# Side-chain changes in a nanobody against a DUF2442 protein

The starting design is a 125-residue nanobody modelled against a DUF2442 domain-containing protein from Rhodobacterales. All structures and binding effects described here are computed, not measured.

Target: MNDQDPEIIYSKRTGSYLVDNERVEVLIYKSDTDPQWILEVVNRNGTSIVWDDAFINDDMAWRVFQDTVENEGIRAFLDEDDPRMTVH

Starting design: QVQLQESGGGTVQPGGSLKLSCSAAPELMGPNGRLGWFRQAPGQEREFVAGIRWYPGFTYYADSVKGRFTISRDNAMNAVYLQMNSVKAEDTAVYYCAAPKVLYRNSGRSYPDYWGQGTQVTVSS

Predicted starting complex, target first:
Amino acid sequence: MNDQDPEIIYSKRTGSYLVDNERVEVLIYKSDTDPQWILEVVNRNGTSIVWDDAFINDDMAWRVFQDTVENEGIRAFLDEDDPRMTVH
Amino acid sequence: QVQLQESGGGTVQPGGSLKLSCSAAPELMGPNGRLGWFRQAPGQEREFVAGIRWYPGFTYYADSVKGRFTISRDNAMNAVYLQMNSVKAEDTAVYYCAAPKVLYRNSGRSYPDYWGQGTQVTVSS
Repeated sequence: MNDQDPEIIYSKRTGSYLVDNERVEVLIYKSDTDPQWILEVVNRNGTSIVWDDAFINDDMAWRVFQDTVENEGIRAFLDEDDPRMTVH
Repeated sequence: QVQLQESGGGTVQPGGSLKLSCSAAPELMGPNGRLGWFRQAPGQEREFVAGIRWYPGFTYYADSVKGRFTISRDNAMNAVYLQMNSVKAEDTAVYYCAAPKVLYRNSGRSYPDYWGQGTQVTVSS
């Protein structure tokens, strides 16, 4: 147990959002020792969808989330075995 | 096979409180560890209840429990807890501790989920 563990800084954009009438949790965060921000979206099944590349600021992560919603809707955040992923 | 084990289930009156515990294998508690609680009532799909991120722990909740349930963790004990307050009849379910899936969007890399066996919570007067 170590009080020197890094602190996590969350963007004020972090929160719960509706995408195609389905709730997701958007987490935009960084460690206080790392200048780059992570974009993570938790879907209704609790699965974390994580962008591999970090962002230089939280606004860029947020814009990527918004663009993803606009271009793909809820399908961007489904588990790979979700029935909705296999029907086009 | 025993990597996650829930305890603390039981019967509780509406408006009451109950605390669930989950003992997790140390390899699930690493820097990218994500643990959560899920529940399933008979005839319903499993639903997400609460999640916690490793260190120092961002917590998030399903709308149906926000403000009433609190997830927490104890790194020394490799444990995760669900404090259930102001319980309602609709909270009756089998509660599961789980390490949910992680999917990396660009690479397509994924990490599988792991589940406990569940503990029954019954809300009745």

Numbering is sequential along each chain and follows no antibody scheme. The binder's CDR3 loop runs alongside a target strand, with Lys101, Leu103 and Arg105 making backbone hydrogen bonds to target Ser48 and Val50. CDR2 covers target Ile8, Tyr10 and Leu27, while binder Arg34 and Arg53 form salt bridges with target Glu40. Each variant is compared with the baseline, the best design so far.

## Arg53Leu + Gly57Tyr + Arg105Met

Binder Arg53 touches target Leu27 and Glu40, Gly57 has no steady partner, and Arg105 pairs with target Glu72. With these changes, predicted binding drops. Leu53 and Met105 make nonpolar contacts but lose their salt bridges, and Tyr57 finds no partner. No single change can be blamed.

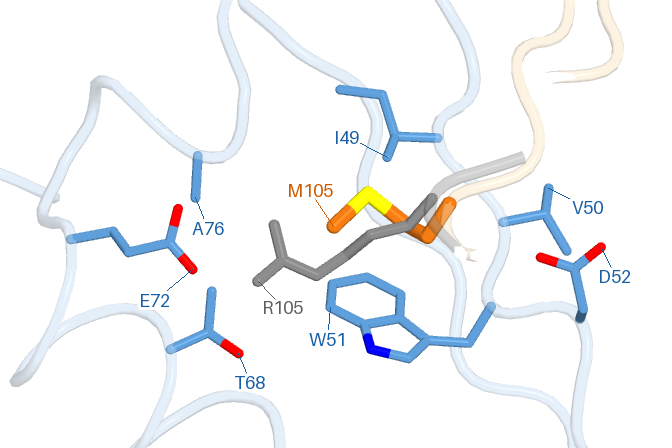
Arg105Met near target Ile49, Trp51 and Glu72, with the old side chain gray, the new one orange and target residues blue. These views use one predicted model apiece and draw its polar contacts as dashes; the text counts only contacts that most of the models share.

## Val102Asn

Binder Val102, in CDR3, rests against target Ser48. Given Val102Asn, the model expects greatly diminished binding. No reliable pose emerges. Valine favors extended strands, so asparagine may undermine the backbone pairing on either side.

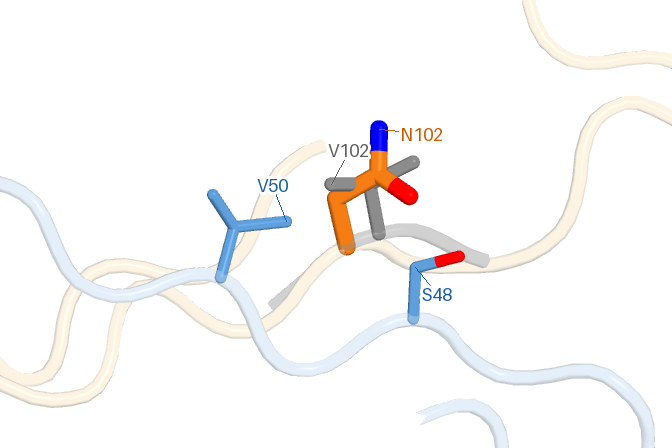
Val102Asn beside target Ser48 and Val50.

## Tyr104Arg

Binder Tyr104 lies across target Val50 and Asp52. With arginine there, modelled binding gets much worse. The binder cannot be placed with confidence, suggesting that a possible charge pair with Asp52 is no substitute for the ring's packing.

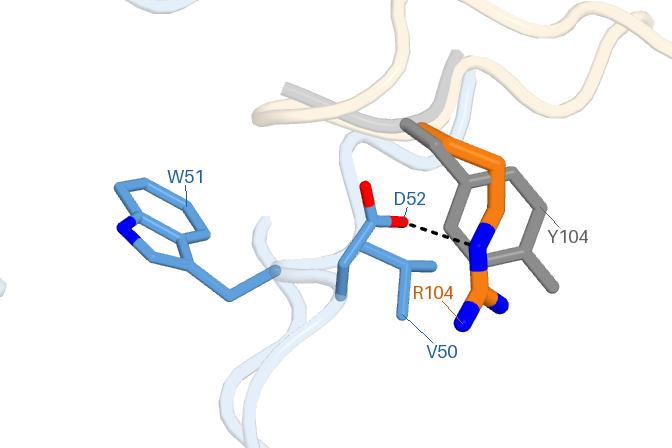
Tyr104Arg with target Val50, Trp51 and Asp52.

## Arg34Ile + Phe58Tyr + Leu103Asp

Binder Arg34, in CDR1, bonds to target Glu40 and Ser48; Phe58 covers target Tyr10, Thr14 and Leu27; and Leu103 meets target Thr47 and Ile49. The combination seems highly unfavorable to predicted binding. Tyr58 keeps the same partners, but Ile34 scarcely reaches the target and Asp103 retains only backbone bonds. The lost salt bridge and a carboxylate in a nonpolar site are both plausible causes.

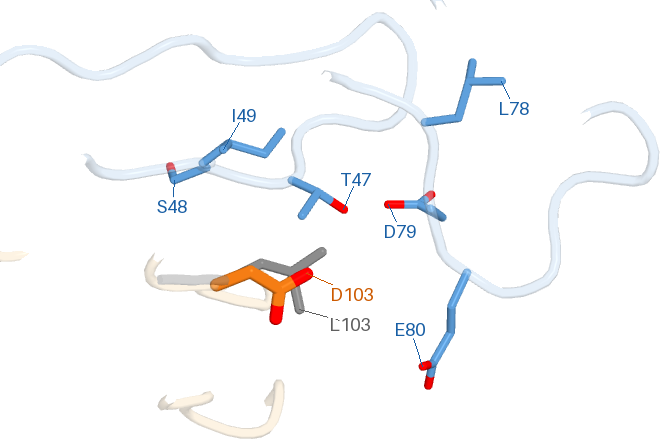
Leu103Asp near target Thr47, Ile49 and Leu78.

## Arg105Pro

Binder Arg105 makes backbone bonds with target Val50 and Asp52, leans on Trp51 and pairs with Glu72. The computed effect of proline on binding is unfavorable. Pro105 contacts target Ile49 and Trp51, but the position's polar bonds disappear. Proline has no backbone NH, which probably interrupts the strand pairing.

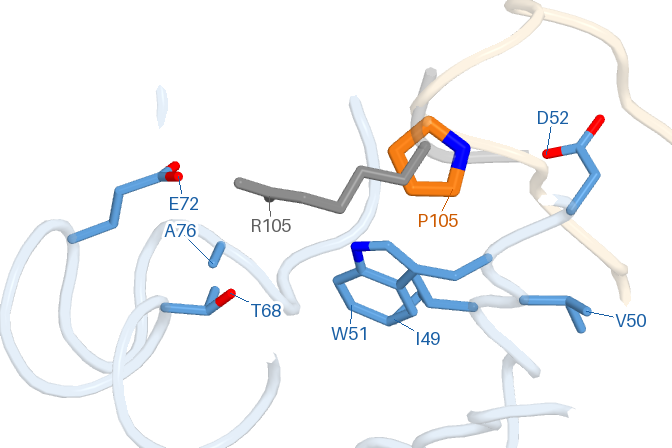
Arg105Pro beside target Ile49, Val50 and Trp51.

## Arg34Tyr + Lys101Tyr + Ser110Lys

Binder Arg34 engages target Glu40 and Ser48, Lys101 meets target Thr47 and Ser48, and Ser110 has no lasting contact. This variant is predicted to bind far more weakly than the baseline. It has no dependable pose, so contacts cannot explain the result.

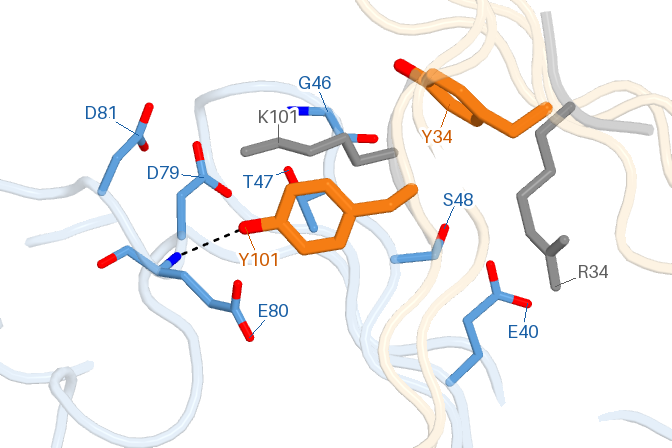
Lys101Tyr and Arg34Tyr with target Glu40, Thr47, Ser48 and Glu80.

## Leu103Phe + Tyr104His + Arg105Pro

These consecutive CDR3 residues line the target from Thr47 to Asp52. With all three replaced, predicted binding drops sharply. His104 adds hydrogen bonds to target Val50 and Asp52, but Phe103 loses leucine's packing and Pro105 again lacks the backbone bonds. The drop exceeds that for proline alone, suggesting a further cost from one or both neighbors.

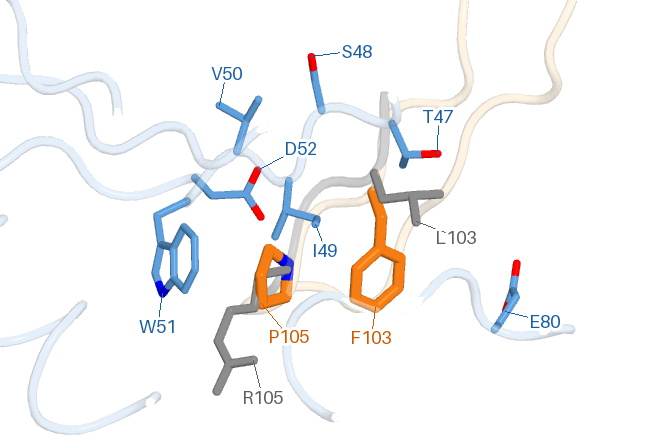
Arg105Pro and Leu103Phe along target Thr47 to Asp52.

## Arg53Ile + Tyr55Arg + Pro56Ala

In CDR2, Arg53 meets target Leu27 and Glu40, Tyr55 meets target Asp5 and Pro6, and Pro56 meets target Ile8. Given these changes, the model expects diminished binding. Ile53 and Ala56 only graze the target, and Arg55 has no stable partner. The cost likely reflects loosening across the loop.

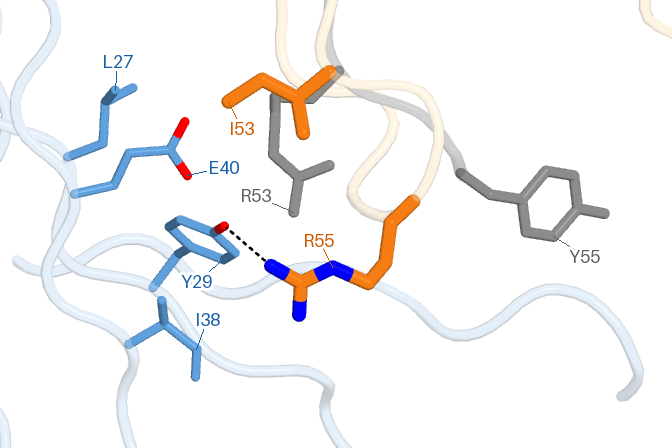
Tyr55Arg and Arg53Ile near target Leu27, Tyr29 and Glu40, with the old binder laid onto the new pose.

## Pro56Ile + Leu103Ile + Ser110Glu

Binder Pro56 touches target Ile8, Leu103 sits on target Thr47 and Ile49, and Ser110 is unengaged. Here modelled binding gets better, and the variant becomes the baseline. Ile56 reaches target Tyr10 as well as Ile8, and Ile103 preserves leucine's contacts. The added packing may outweigh placing Glu110 near the like-charged target Glu80, although the changes are not separated.

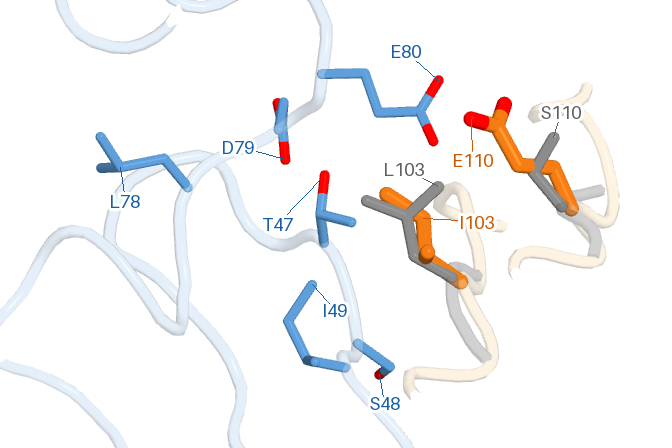
Leu103Ile and Ser110Glu with target Thr47, Ile49 and Glu80.

## Arg53Tyr + Tyr60Lys + Tyr104Phe

Binder Arg53 now contacts target Leu27, Tyr29 and Glu40; Tyr60 covers target Glu25 and Val42; and Tyr104 covers target Val50 and Asp52. In the model, this set appears unfavorable to binding. Tyr53 trades the salt bridge for a hydrogen bond, Lys60 loses target Val42, and Phe104 packs as before. Binder Phe48 and Ile56 also lose contacts, so the cost may be distributed.

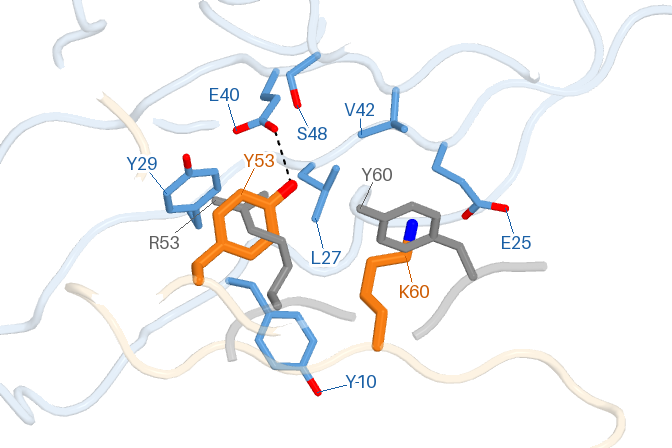
Arg53Tyr and Tyr60Lys near target Glu25, Leu27, Glu40 and Val42.

## Arg53Glu

This change reverses the charge of binder Arg53, which touches target Leu27, Tyr29 and Glu40. Its predicted effect on binding is unfavorable. Glu53 holds no steady contact, and binder Arg34 loses its hydrogen bond to target Ser48. Repulsion from Glu40 is a likely reason.

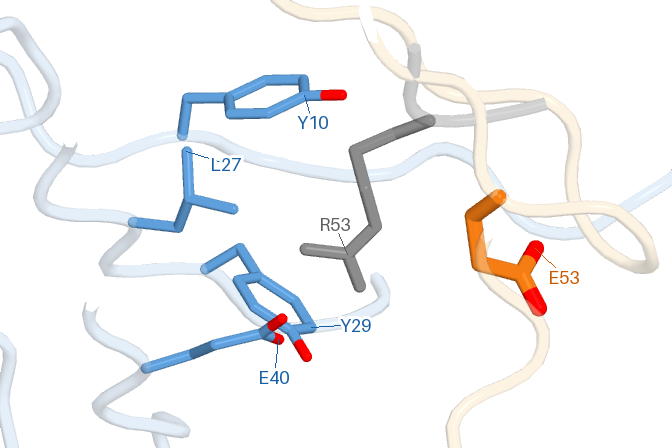
Arg53Glu with target Leu27, Tyr29 and Glu40.

## Arg34Tyr + Tyr104Asn + Arg105Asn

Binder Arg34 and Arg105 pair with target Glu40 and Glu72, respectively, while Tyr104 rests on target Val50 and Asp52. The variant is a weaker predicted binder than the baseline. The pose shifts, both salt bridges vanish, and Tyr34 meets target Gly46 and Ser48. Asn104 hydrogen-bonds to Asp52 but lacks the ring's packing. The new contacts apparently fail to repay these losses.

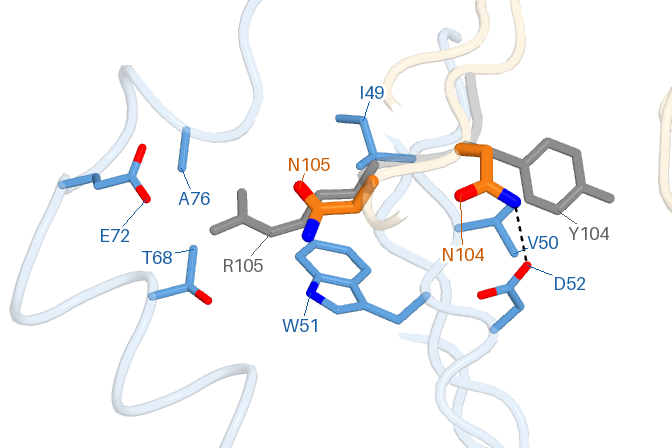
Arg105Asn and Tyr104Asn beside target Val50, Trp51, Asp52 and Glu72.

## Pro100Leu

Binder Pro100, in CDR3, only brushes target Gly46. With leucine, predicted binding rises, and the change joins the baseline. Leu100 makes equally little contact, but binder Lys101 gains a salt bridge to target Glu80. The benefit may be indirect, with removal of the rigid proline letting its neighbor adjust.

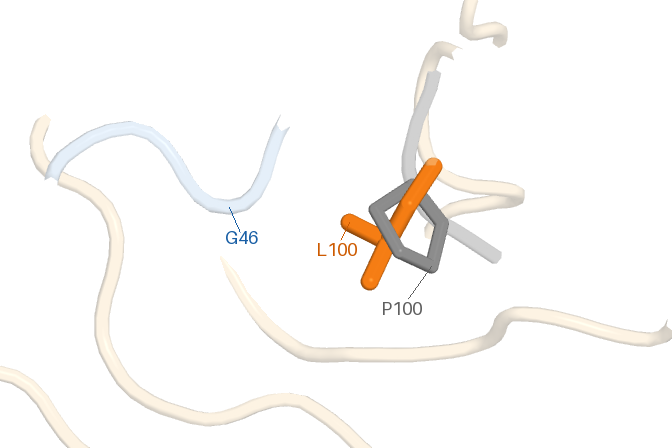
Pro100Leu next to target Gly46.

## Arg53Ile + Glu110Ile + Asp113Gln

Binder Arg53 bonds to target Tyr29 and Glu40, Glu110 lies near target Glu80, and Asp113 has no regular partner. Given these changes, the model expects improved binding, and all three are carried forward. Ile110 packs against Glu80, while Ile53 and Gln113 make only glancing contact. Removing negative charge near an acidic target may more than offset the lost salt bridge, but no change is isolated.

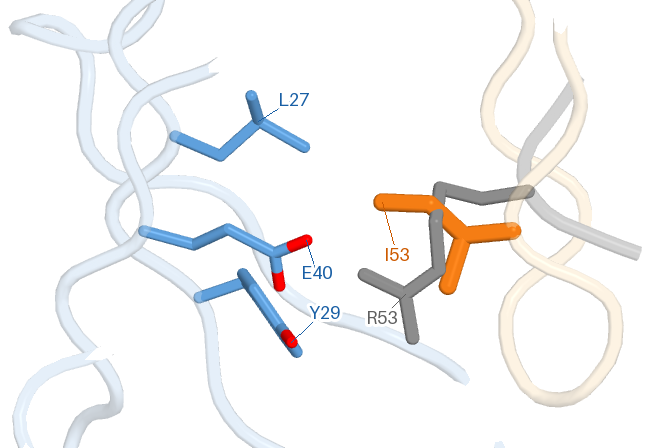
Arg53Ile near target Leu27, Tyr29 and Glu40.

## Phe58Leu

Binder Phe58, in CDR2, lies on target Tyr10 and Leu27. With leucine there, computed binding gets worse. Leu58 keeps both partners and adds target Tyr29, so the contacts do not explain the decline. A flat ring may simply fit this surface better.

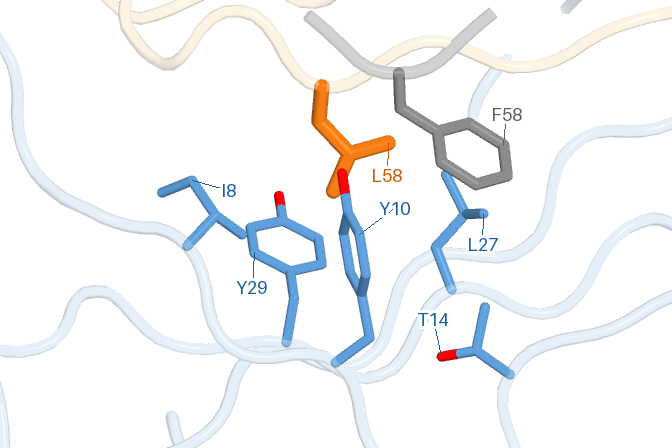
Phe58Leu among target Tyr10, Leu27 and Tyr29.

## Tyr60Lys

Binder Tyr60 now rests on target Val42. Lysine seems largely inconsequential for predicted binding, and the baseline keeps tyrosine. Lys60 forms a salt bridge with target Glu25 and touches Arg44, while binder Phe58 leaves target Tyr10 for Glu25 and Val42. Gains and losses probably balance.

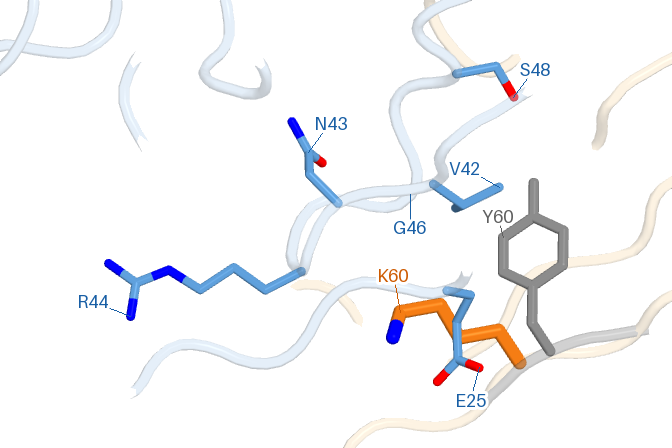
Tyr60Lys with target Glu25, Val42 and Arg44.

## Arg105Ile

Binder Arg105 still contacts target Val50, Trp51, Asp52 and Glu72. The computed effect of isoleucine on binding is about null, so arginine stays. Ile105 gives up the salt bridge but keeps the backbone bonds and packs against target Ile49 and Trp51. Set beside Arg105Pro, this suggests that the backbone matters more here than the charge.

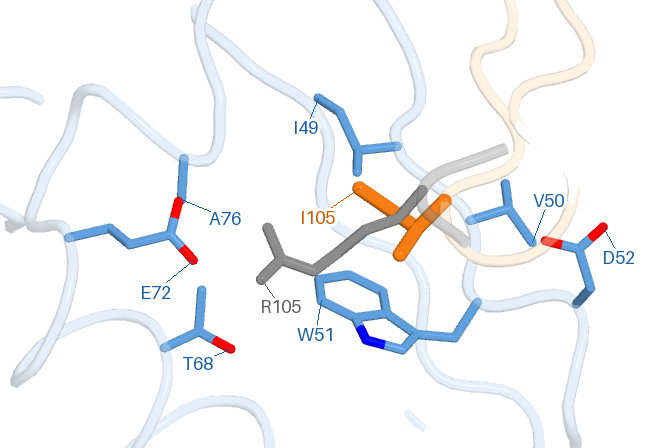
Arg105Ile near target Ile49, Trp51 and Glu72.

## The final design and what the target favors

The best design carries Arg53Ile + Pro56Ile + Pro100Leu + Leu103Ile + Ser110Ile + Asp113Gln. Its interface is modelled with confidence, and its predicted binding is far better than that of the starting design.

Final design: QVQLQESGGGTVQPGGSLKLSCSAAPELMGPNGRLGWFRQAPGQEREFVAGIIWYIGFTYYADSVKGRFTISRDNAMNAVYLQMNSVKAEDTAVYYCAALKVIYRNSGRIYPQYWGQGTQVTVSS

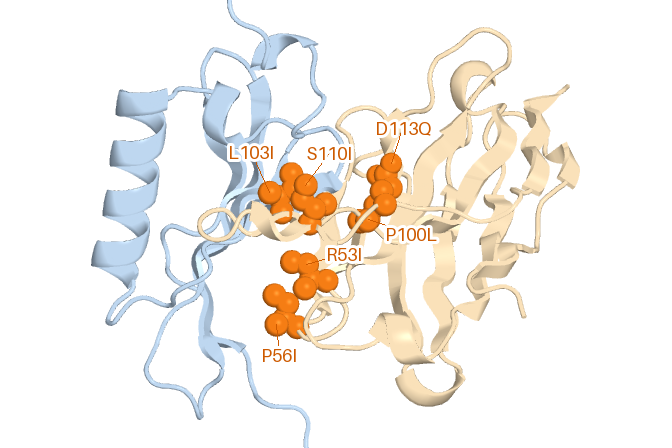
The final complex, with the target pale blue, the binder pale orange and side chains that differ from the start as orange spheres.

Above all, the predictions favor a CDR3 that pairs its backbone with target Ser48 and Val50, followed by Asn106 and Ser107 bonding to target Asp52. This stretch of the binder does best with valine at 102, a branched aliphatic residue at 103 and an aromatic ring such as tyrosine at 104. Position 105 accepts arginine or isoleucine, and leucine is preferred to proline at 100.

In CDR2, the predictions favor nonpolar cover for target Ile8, Tyr10 and Leu27, supplied by binder Ile56 and Phe58, while position 60 tolerates tyrosine or lysine. The best design meets the target's acidic groups with binder Arg34 at target Glu40 and binder Lys101 at target Asp79, Glu80 and Asp81, though neither binder residue is tested alone.

The binder substitutions to avoid are asparagine at 102, arginine at 104, proline at 105, leucine at 58 and glutamate at 53. Combined changes also suggest, less firmly, keeping negative charge away from positions 103 and 110.